# What does this face of a MoaD/ThiS family protein ask of a nanobody?

## The surface to be covered

Picture a patch of protein surface that is greasy in the middle and charged around the edges. Strands supply most of it, and loops fill in the rim. It belongs to a MoaD/ThiS family protein from Candidatus Thiodiazotropha endoloripes, and the sequence shown may be only one domain. The binder is a nanobody. Residues are counted sequentially along each chain shown, not by an antibody numbering scheme.

Target: MGYQRQASEHQNRSIKLFYFAWLANKTGKQSEEIELPQSVTTIAELLKLLSMRRPEIAPVFDEALLRPIVNKQFAELFTHLDHGDEVALVPNQPTPPATADI

Starting binder: QVQLVESGGGLVQAGGSLRLSCGASGTTDGIIIMGWYRQASGKQRELVASILGDVSTMYADSVKGRFTISRDNAKNTVYLQMNSLKPEDTAVYYCKADSLYGGERYDYWGQGTQVTVSS

Here is the predicted structure of the unmutated complex.
Amino acid sequence: MGYQRQASEHQNRSIKLFYFAWLANKTGKQSEEIELPQSVTTIAELLKLLSMRRPEIAPVFDEALLRPIVNKQFAELFTHLDHGDEVALVPNQPTPPATADI
Amino acid sequence: QVQLVESGGGLVQAGGSLRLSCGASGTTDGIIIMGWYRQASGKQRELVASILGDVSTMYADSVKGRFTISRDNAKNTVYLQMNSLKPEDTAVYYCKADSLYGGERYDYWGQGTQVTVSS
Repeated sequence: MGYQRQASEHQNRSIKLFYFAWLANKTGKQSEEIELPQSVTTIAELLKLLSMRRPEIAPVFDEALLRPIVNKQFAELFTHLDHGDEVALVPNQPTPPATADI
Repeated sequence: QVQLVESGGGLVQAGGSLRLSCGASGTTDGIIIMGWYRQASGKQRELVASILGDVSTMYADSVKGRFTISRDNAKNTVYLQMNSLKPEDTAVYYCKADSLYGGERYDYWGQGTQVTVSS
């Protein structure tokens, strides 16, 4: 299979992702722009993508620990993501998860 | 730009209560989280309580059951009701606003208000 899609077709879906509270410290970023793979269309799928890209901190992207906000509205795990969306991830616990604890 | 003004600090005996207030002014439409941090002498600043929107709250374990954060309907003022105060609650308390405005993240801090709990 030698076919390649043109990069411009896949670069049309990007979002701006914002990290709040201890999540900013854990990721080392306050924000980043992310190009979404075709397979990533929801918040739940975005969190899985982030976990896969940053396996060393994957537990911080647990959907039970985060409250998503899309374009300044509270969102659900099934909320659809479109090009240009502003996605905020806000921890719902005061401290990050323990990765090696009891 | 956002300005935060705290009030309500002071001296109180152990077991007493205080209510802190923090009013936000300026471009407040972008504020996502408001909260209270505290810094005791010689220690690092720590989260005490925060509120996302006007209903979703978080508390440090050391204050759960004693402190209550709330935000008014205008979402420009946040309160910290502090009950059953202990000497270890002595600190400078800072209001913080975490905002997202114009596609950018901004953090704003108040000047701080001293809370002193005597035994």

What does the nanobody meet here? On the target, Phe18, Phe20, Ile69, Phe74 and Val90 form the greasy part. Lys16, Arg67, Lys72 and Glu86 bring charge, Gln30 is polar, and Asn92, Gln93 and Pro94 make a loop at one side. In the starting binder, CDR1 places Ile32 and Ile33 against Phe20, CDR2 covers Arg67, Phe74 and the 92–94 loop, and CDR3 runs along Phe18, Phe20, Lys16 and Gln30.

Everything here is computed, not measured: each change in binding reflects how favorably a structure prediction model rates that variant's interface. Each step starts from the working design, the best found so far.

## The CDR2 edge and position 103

Does the Y59K variant enhance binding of the binder to the target? No, the model predicts a large reduction, so the starting binder stays the working design. Tyr59, in CDR2, makes only slight contact with the target's Pro94. With Lys59 the model settles on no reliable arrangement, so there are no new contacts to compare. Perhaps a charged chain suits the spot beside a proline less well than an aromatic ring.

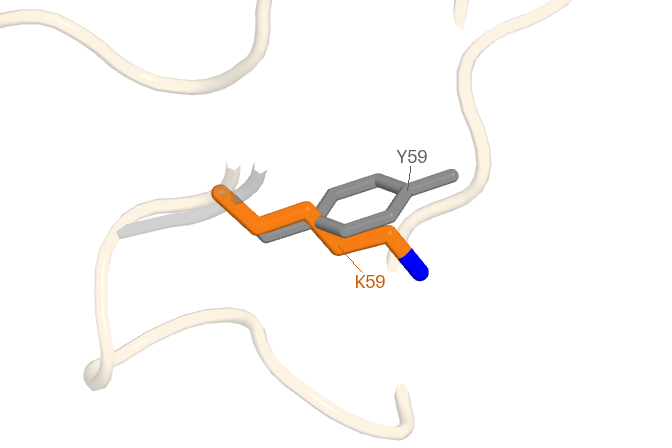
Close-up of Y59K, with the old side chain gray and the new one orange; no target residue, which would be blue, is close enough to be drawn. The close-ups each come from a single predicted structure, whose polar contacts are dashed; the discussion ignores those that don't recur across predictions.

How does G103I look for binding? Poor: predicted binding deteriorates greatly, and the mutation is not kept. Gly103 sits in CDR3, where its backbone hydrogen-bonds to the target's Lys16. The model cannot place the Ile103 variant with confidence. A likely reason is size, since glycine has no side chain and isoleucine brings a bulky one.

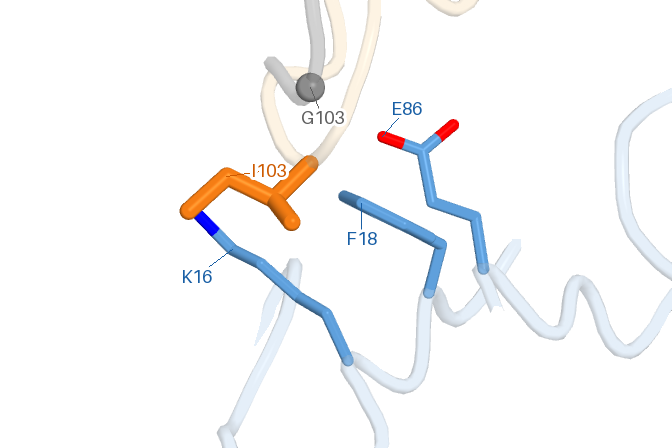
Close-up of G103I beside the target's Lys16, Phe18 and Glu86.

What is the binding consequence of I33V/S56I/G103L, taken together? Much reduced binding, by prediction, and the working design stands. Before the change, Ile33 packs against the target's Phe20 and Val90, Ser56 hydrogen-bonds to Arg67, and the backbone of Gly103 bonds to Lys16. Afterwards no dependable pose remains. Three mutations arrive at once, so the blame cannot be divided among them.

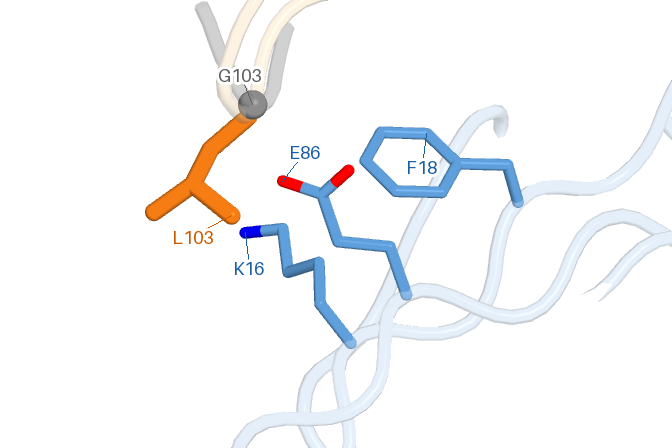
Close-up of G103L beside the target's Lys16, Phe18 and Glu86.

## The greasy centre

What impact does L52I/S56N/L100I have on the binding strength of this binder? Predicted strength increases greatly, and all three mutations enter the working design. In CDR2, Ile52 keeps the target's Arg67, Phe74 and Val90 but gives up Ile69, while Asn56 keeps the hydrogen bond to Arg67. In CDR3, Ile100 adds Phe20 to Phe18, though its backbone bond to Lys72 is no longer seen. The binder's Arg105 gains a hydrogen bond to Gln30. These modest trades don't explain so large a gain, nor show which mutation matters most.

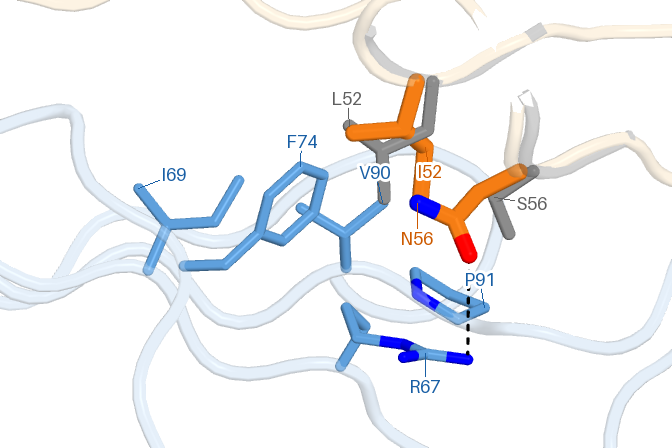
Close-up of L52I and S56N beside the target's Arg67, Ile69, Phe74, Val90 and Pro91.

Does the I52L/Y59K/D107G variant enhance binding? No, it is predicted to reduce binding greatly, and it is dropped. Leu52 recovers the target's Ile69 but loses Val90. Lys59 still only grazes Pro94, and Gly107 gives up a slight contact with Gln30. The backbone of Gly103 even gains a bond to Glu86. The contacts don't account for the size of the loss, and no single mutation can be singled out.

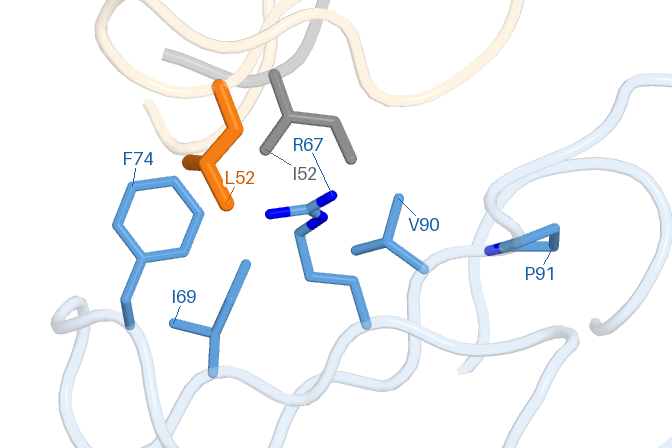
Close-up of I52L beside the target's Arg67, Ile69, Phe74, Val90 and Pro91.

How does I52L/I100L/R105P look? Poor again; predicted binding deteriorates greatly, and the working design is unchanged. The binder now sits differently on the target. Leu52 shifts towards Ile69, Lys72, Gln73 and Phe74, Leu100 keeps Phe20 but not Phe18, and Pro105 loses the hydrogen bonds that Arg105 made to Gln30 and the backbone of Tyr19. Proline's side chain cannot make such bonds, which may contribute, but the three mutations remain entangled.

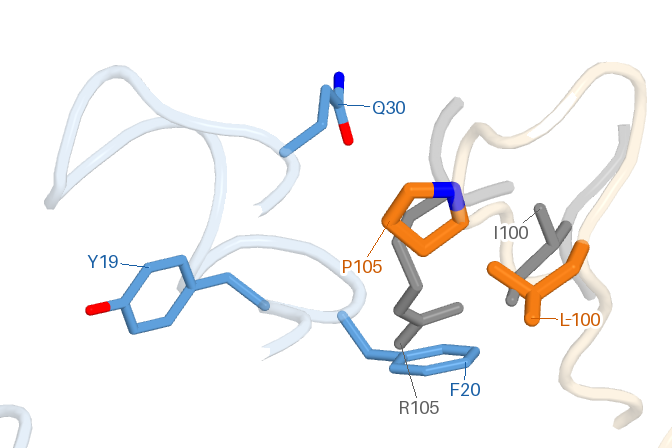
Close-up of R105P and I100L beside the target's Tyr19, Phe20 and Gln30.

## The 92–94 loop and its neighbors in CDR3

How do we summarise M58V? Enhanced binding, the model predicts, by a clear margin, so Val58 joins the working design. This CDR2 residue lies against the target's Asn92, Gln93 and Pro94, and it touches the same three before and after. The contact list therefore doesn't explain the gain. Valine is smaller and less flexible than methionine, which may suit this loop better.

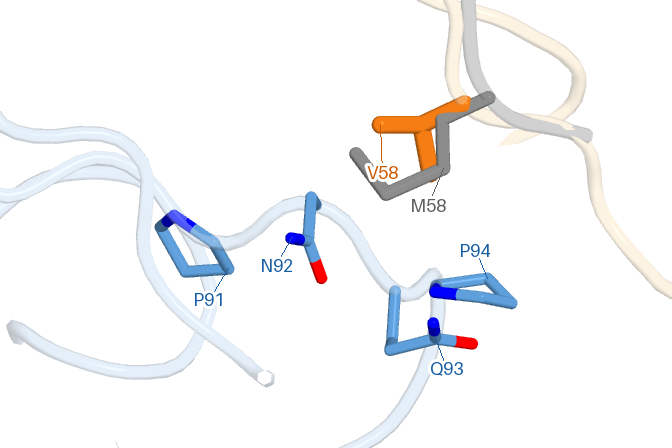
Close-up of M58V beside the target's Pro91, Asn92, Gln93 and Pro94.

What does D98E do to binding strength? It is predicted to increase clearly, and Glu98 is carried forward. Asp98, in CDR3, packs against the target's Phe20. Glu98 keeps that contact and adds a hydrogen bond from its side chain to the backbone of Ala21. Glutamate carries the same charge on a longer chain, and the extra reach probably helps.

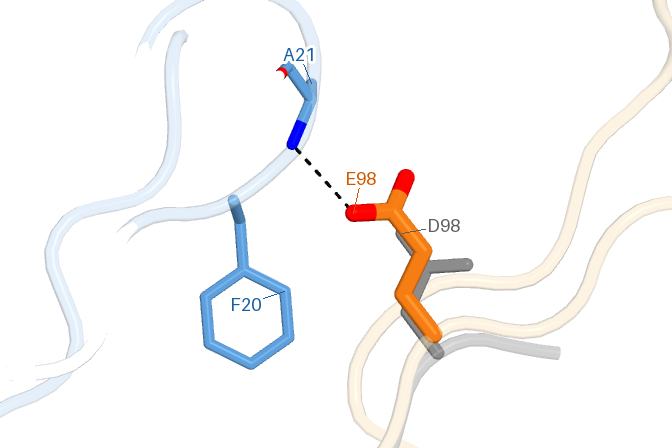
Close-up of D98E beside the target's Phe20 and Ala21.

Does I100E enhance binding? No, it is expected to reduce binding, plainly though not drastically, and Ile100 stays. Ile100 packs on the target's Phe18 and Phe20, with a backbone bond to Lys72. Glu100 keeps Phe18 and that backbone bond and gains a salt bridge with Lys72, but it loses Phe20 and comes near Glu86, which has the same charge. The binder's Glu104 also loses its salt bridge with Lys16. The likely lesson is that a charge sits poorly in a greasy spot.

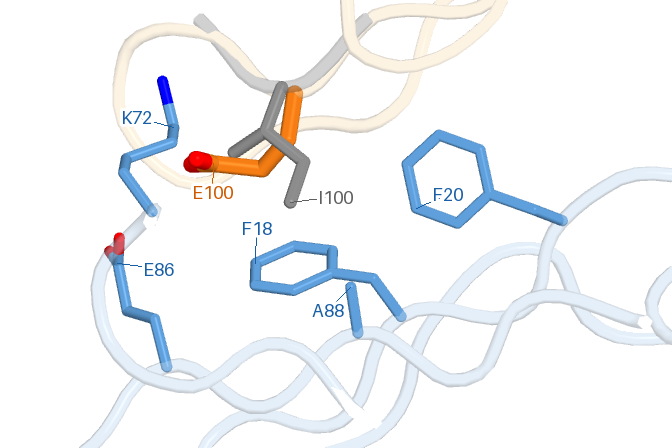
Close-up of I100E beside the target's Phe18, Phe20, Lys72, Glu86 and Ala88.

## The rest of CDR3, and CDR2 once more

How does R105K look? Unremarkable, with predicted binding about the same, so the working design keeps Arg105. The arginine packs on the target's Phe18, Phe20 and Gln30 and hydrogen-bonds to the backbone of Tyr19. Lys105 does all of this, and also packs on Tyr19 and bonds to Gln30. Both side chains are long and positively charged, which probably explains the tie.

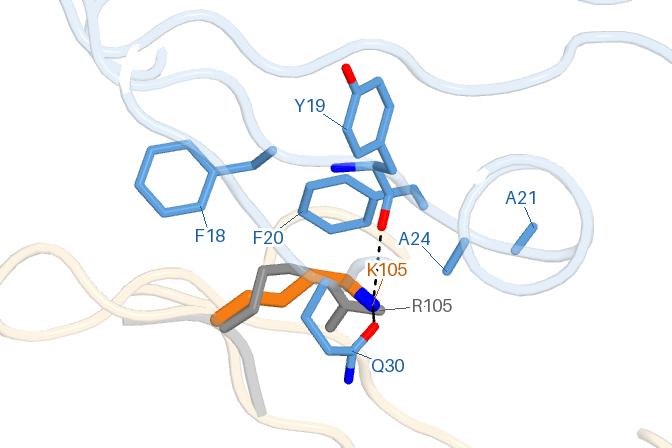
Close-up of R105K beside the target's Phe18, Tyr19, Phe20, Ala21, Ala24 and Gln30.

What follows from E98Y? Much reduced binding, according to the model, and Glu98 remains. Glu98 touches the target's Phe20 and bonds to the backbone of Ala21; Tyr98 yields no trustworthy pose. An aromatic ring might seem welcome beside a phenylalanine, but it replaces the acid, and that loss may be what counts.

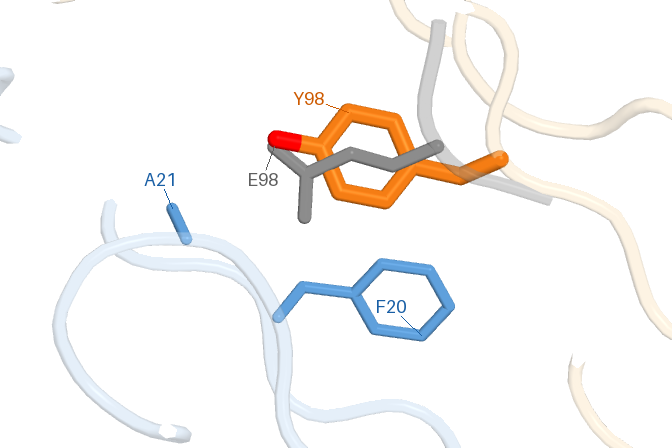
Close-up of E98Y beside the target's Phe20 and Ala21.

What impact does D107P have? Predicted strength decreases greatly, and the mutation is rejected. In the working design Asp107 hydrogen-bonds to the target's Gln30. Pro107, whose side chain cannot make that bond, has no steady contact. The disturbance spreads: Glu98 loses its bond to Ala21, Ile100 its backbone bond to Lys72, and Arg105 its packing on Gln30, although Arg105 gains a hydrogen bond there.

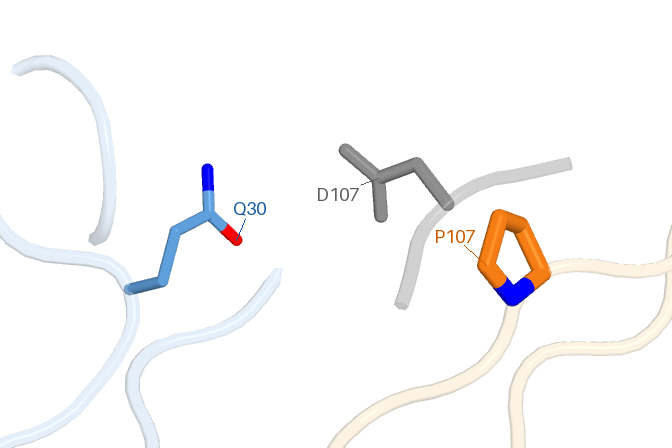
Close-up of D107P beside the target's Gln30.

Does E98K help the binder hold on? No, it is predicted to weaken binding greatly, and Glu98 stays. The contacts with Phe20 and Ala21 give way to an uncertain pose. Lysine is also long, but its charge is opposite, so length alone seems not to be enough.

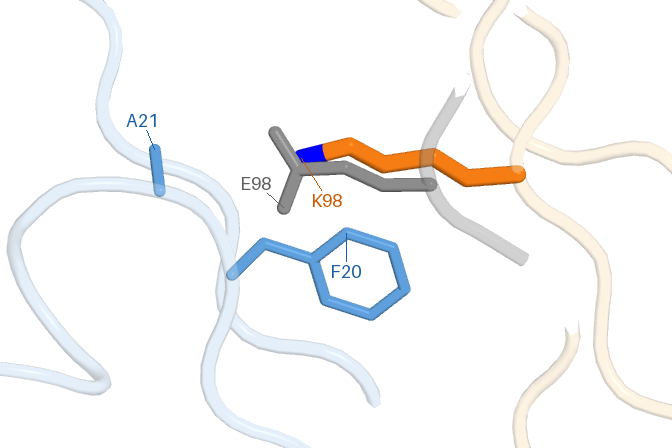
Close-up of E98K beside the target's Phe20 and Ala21.

And how does E98I look, now with a greasy side chain? Poor; predicted binding falls greatly, and the working design holds. Again the model finds no reliable arrangement. Isoleucine could suit Phe20, but its side chain cannot hydrogen-bond to the backbone of Ala21 as glutamate's does, a plausible reason for the loss.

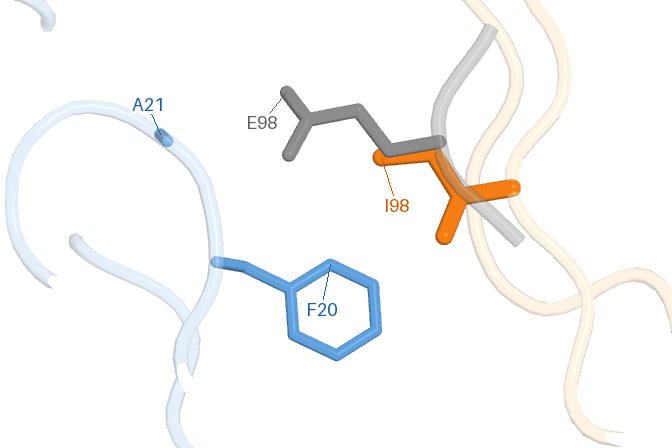
Close-up of E98I beside the target's Phe20 and Ala21.

What is the consequence of G103S? Essentially unaltered binding, the model suggests, so Gly103 is retained. Ser103 keeps the backbone bond to the target's Lys16 and adds a hydrogen bond to Glu86, yet the extra bond brings no predicted gain. Serine is small, which may be why it is tolerated.

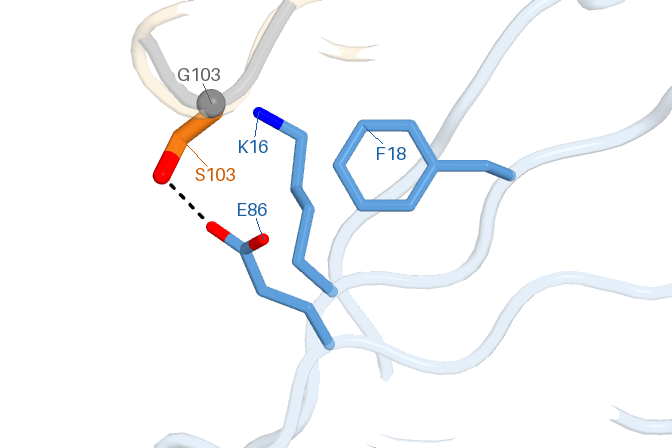
Close-up of G103S beside the target's Lys16, Phe18 and Glu86.

What happens to binding strength with N56Y/Y59K/D107L? It is predicted to decrease greatly, and none of the three is kept. Tyr56 holds Arg67 and adds Phe74, which the binder's Val55 also reaches. Lys59 still just skims Pro94. Leu107 loses the bond to Gln30, Ile100 its backbone bond to Lys72, and Arg105 its packing on Phe18 and Phe20. The losses look weightier than the gains, but they can't be assigned to one mutation.

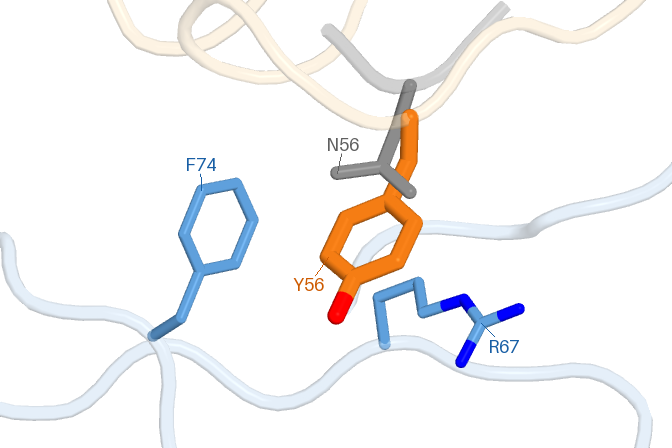
Close-up of N56Y beside the target's Arg67 and Phe74.

Does E104S enhance binding? No, predicted binding is about unchanged, and Glu104 stays. Glu104 forms a salt bridge with the target's Lys16, whereas Ser104 has only a faint contact with Phe18. The salt bridge, then, seems to contribute little to the predicted binding.

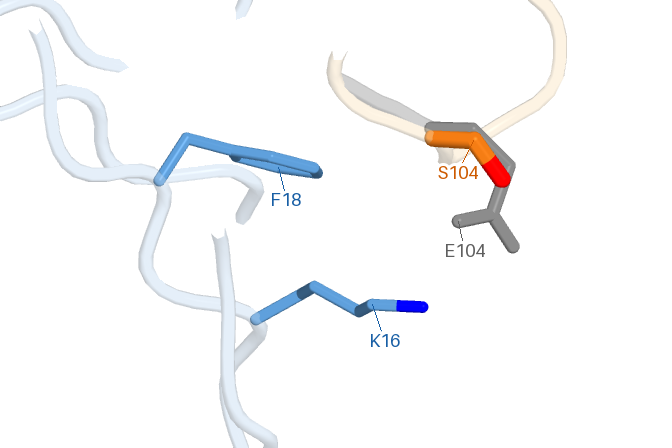
Close-up of E104S beside the target's Lys16 and Phe18.

How does R105E look? Poor: predicted binding deteriorates greatly, and Arg105 is kept. The arginine's packing and its bond to the backbone of Tyr19 are replaced by a pose the model cannot settle. The reversed charge is a likely culprit.

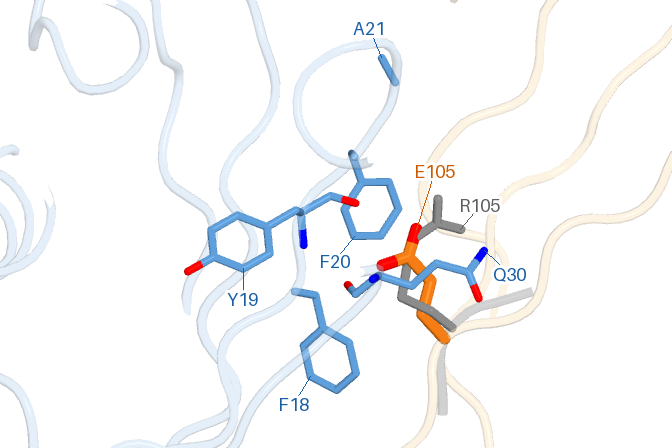
Close-up of R105E beside the target's Phe18, Tyr19, Phe20, Ala21 and Gln30.

What, finally, of R105N? Much reduced binding, by prediction, so the working design stands. Asn105 still packs on the target's Phe18 and Gln30, and it bonds to the backbone of Gln30, but it loses Phe20 and the bond to Tyr19. Ile100 also loses its backbone bond to Lys72. Asparagine is shorter and uncharged, so it probably cannot cover the same ground.

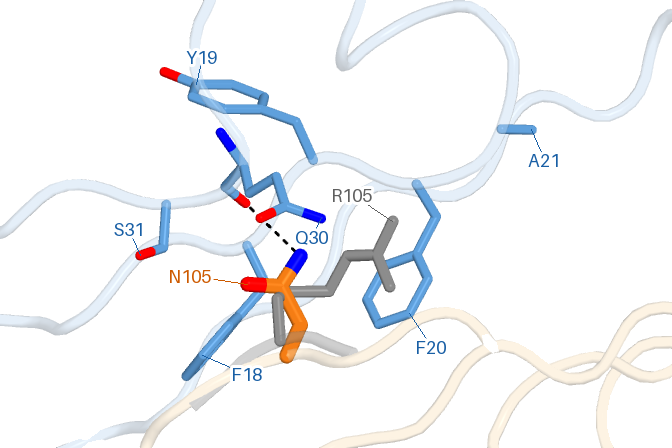
Close-up of R105N beside the target's Phe18, Tyr19, Phe20, Ala21, Gln30 and Ser31.

The best design overall is therefore the starting binder with L52I/S56N/L100I, M58V and D98E, and its predicted binding is far stronger than the start's.

Best design: QVQLVESGGGLVQAGGSLRLSCGASGTTDGIIIMGWYRQASGKQRELVASIIGDVNTVYADSVKGRFTISRDNAKNTVYLQMNSLKPEDTAVYYCKAESIYGGERYDYWGQGTQVTVSS

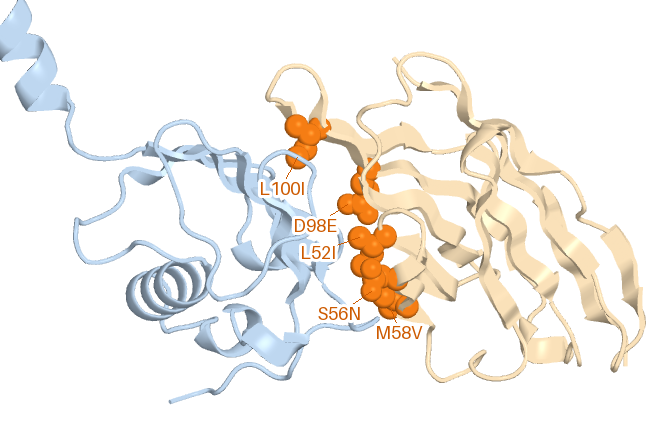
The whole final complex, target pale blue and binder pale orange, with the side chains that differ from the start shown as orange spheres.

## What this target wants from a binder

What do the predictions favor? Against Phe18 and Phe20, they favor a greasy side chain at position 100, where Glu is worse. Isoleucine at 100 and 52 and asparagine at 56 arrived together, so their separate worth is unknown; leucine at 52 or 100 was retried only in company.

At 98, they favor a side chain that is both acidic and long enough to reach the backbone of Ala21: Glu beats Asp, while Tyr, Lys and Ile all fail badly. At 105, they favor a long, positive chain, Arg or Lys, over Glu or Asn. At 58, a compact valine suits the 92–94 loop better than methionine.

Position 103 is best kept small: Gly and Ser do equally well, Ile does not, and Leu failed only among other mutations. Keep Asp107, which bonds to Gln30, since Pro alone is costly. Keep Tyr59 too, despite its slight contact, because Lys alone is costly. Position 104 is freer, with Ser matching Glu.

What should be avoided? Bulk at 103, a negative charge at 100 or 105, and the loss of the acid at 98. And a longer list of contacts is no guarantee: an added hydrogen bond at 103 and a lost salt bridge at 104 both leave the prediction about where it was.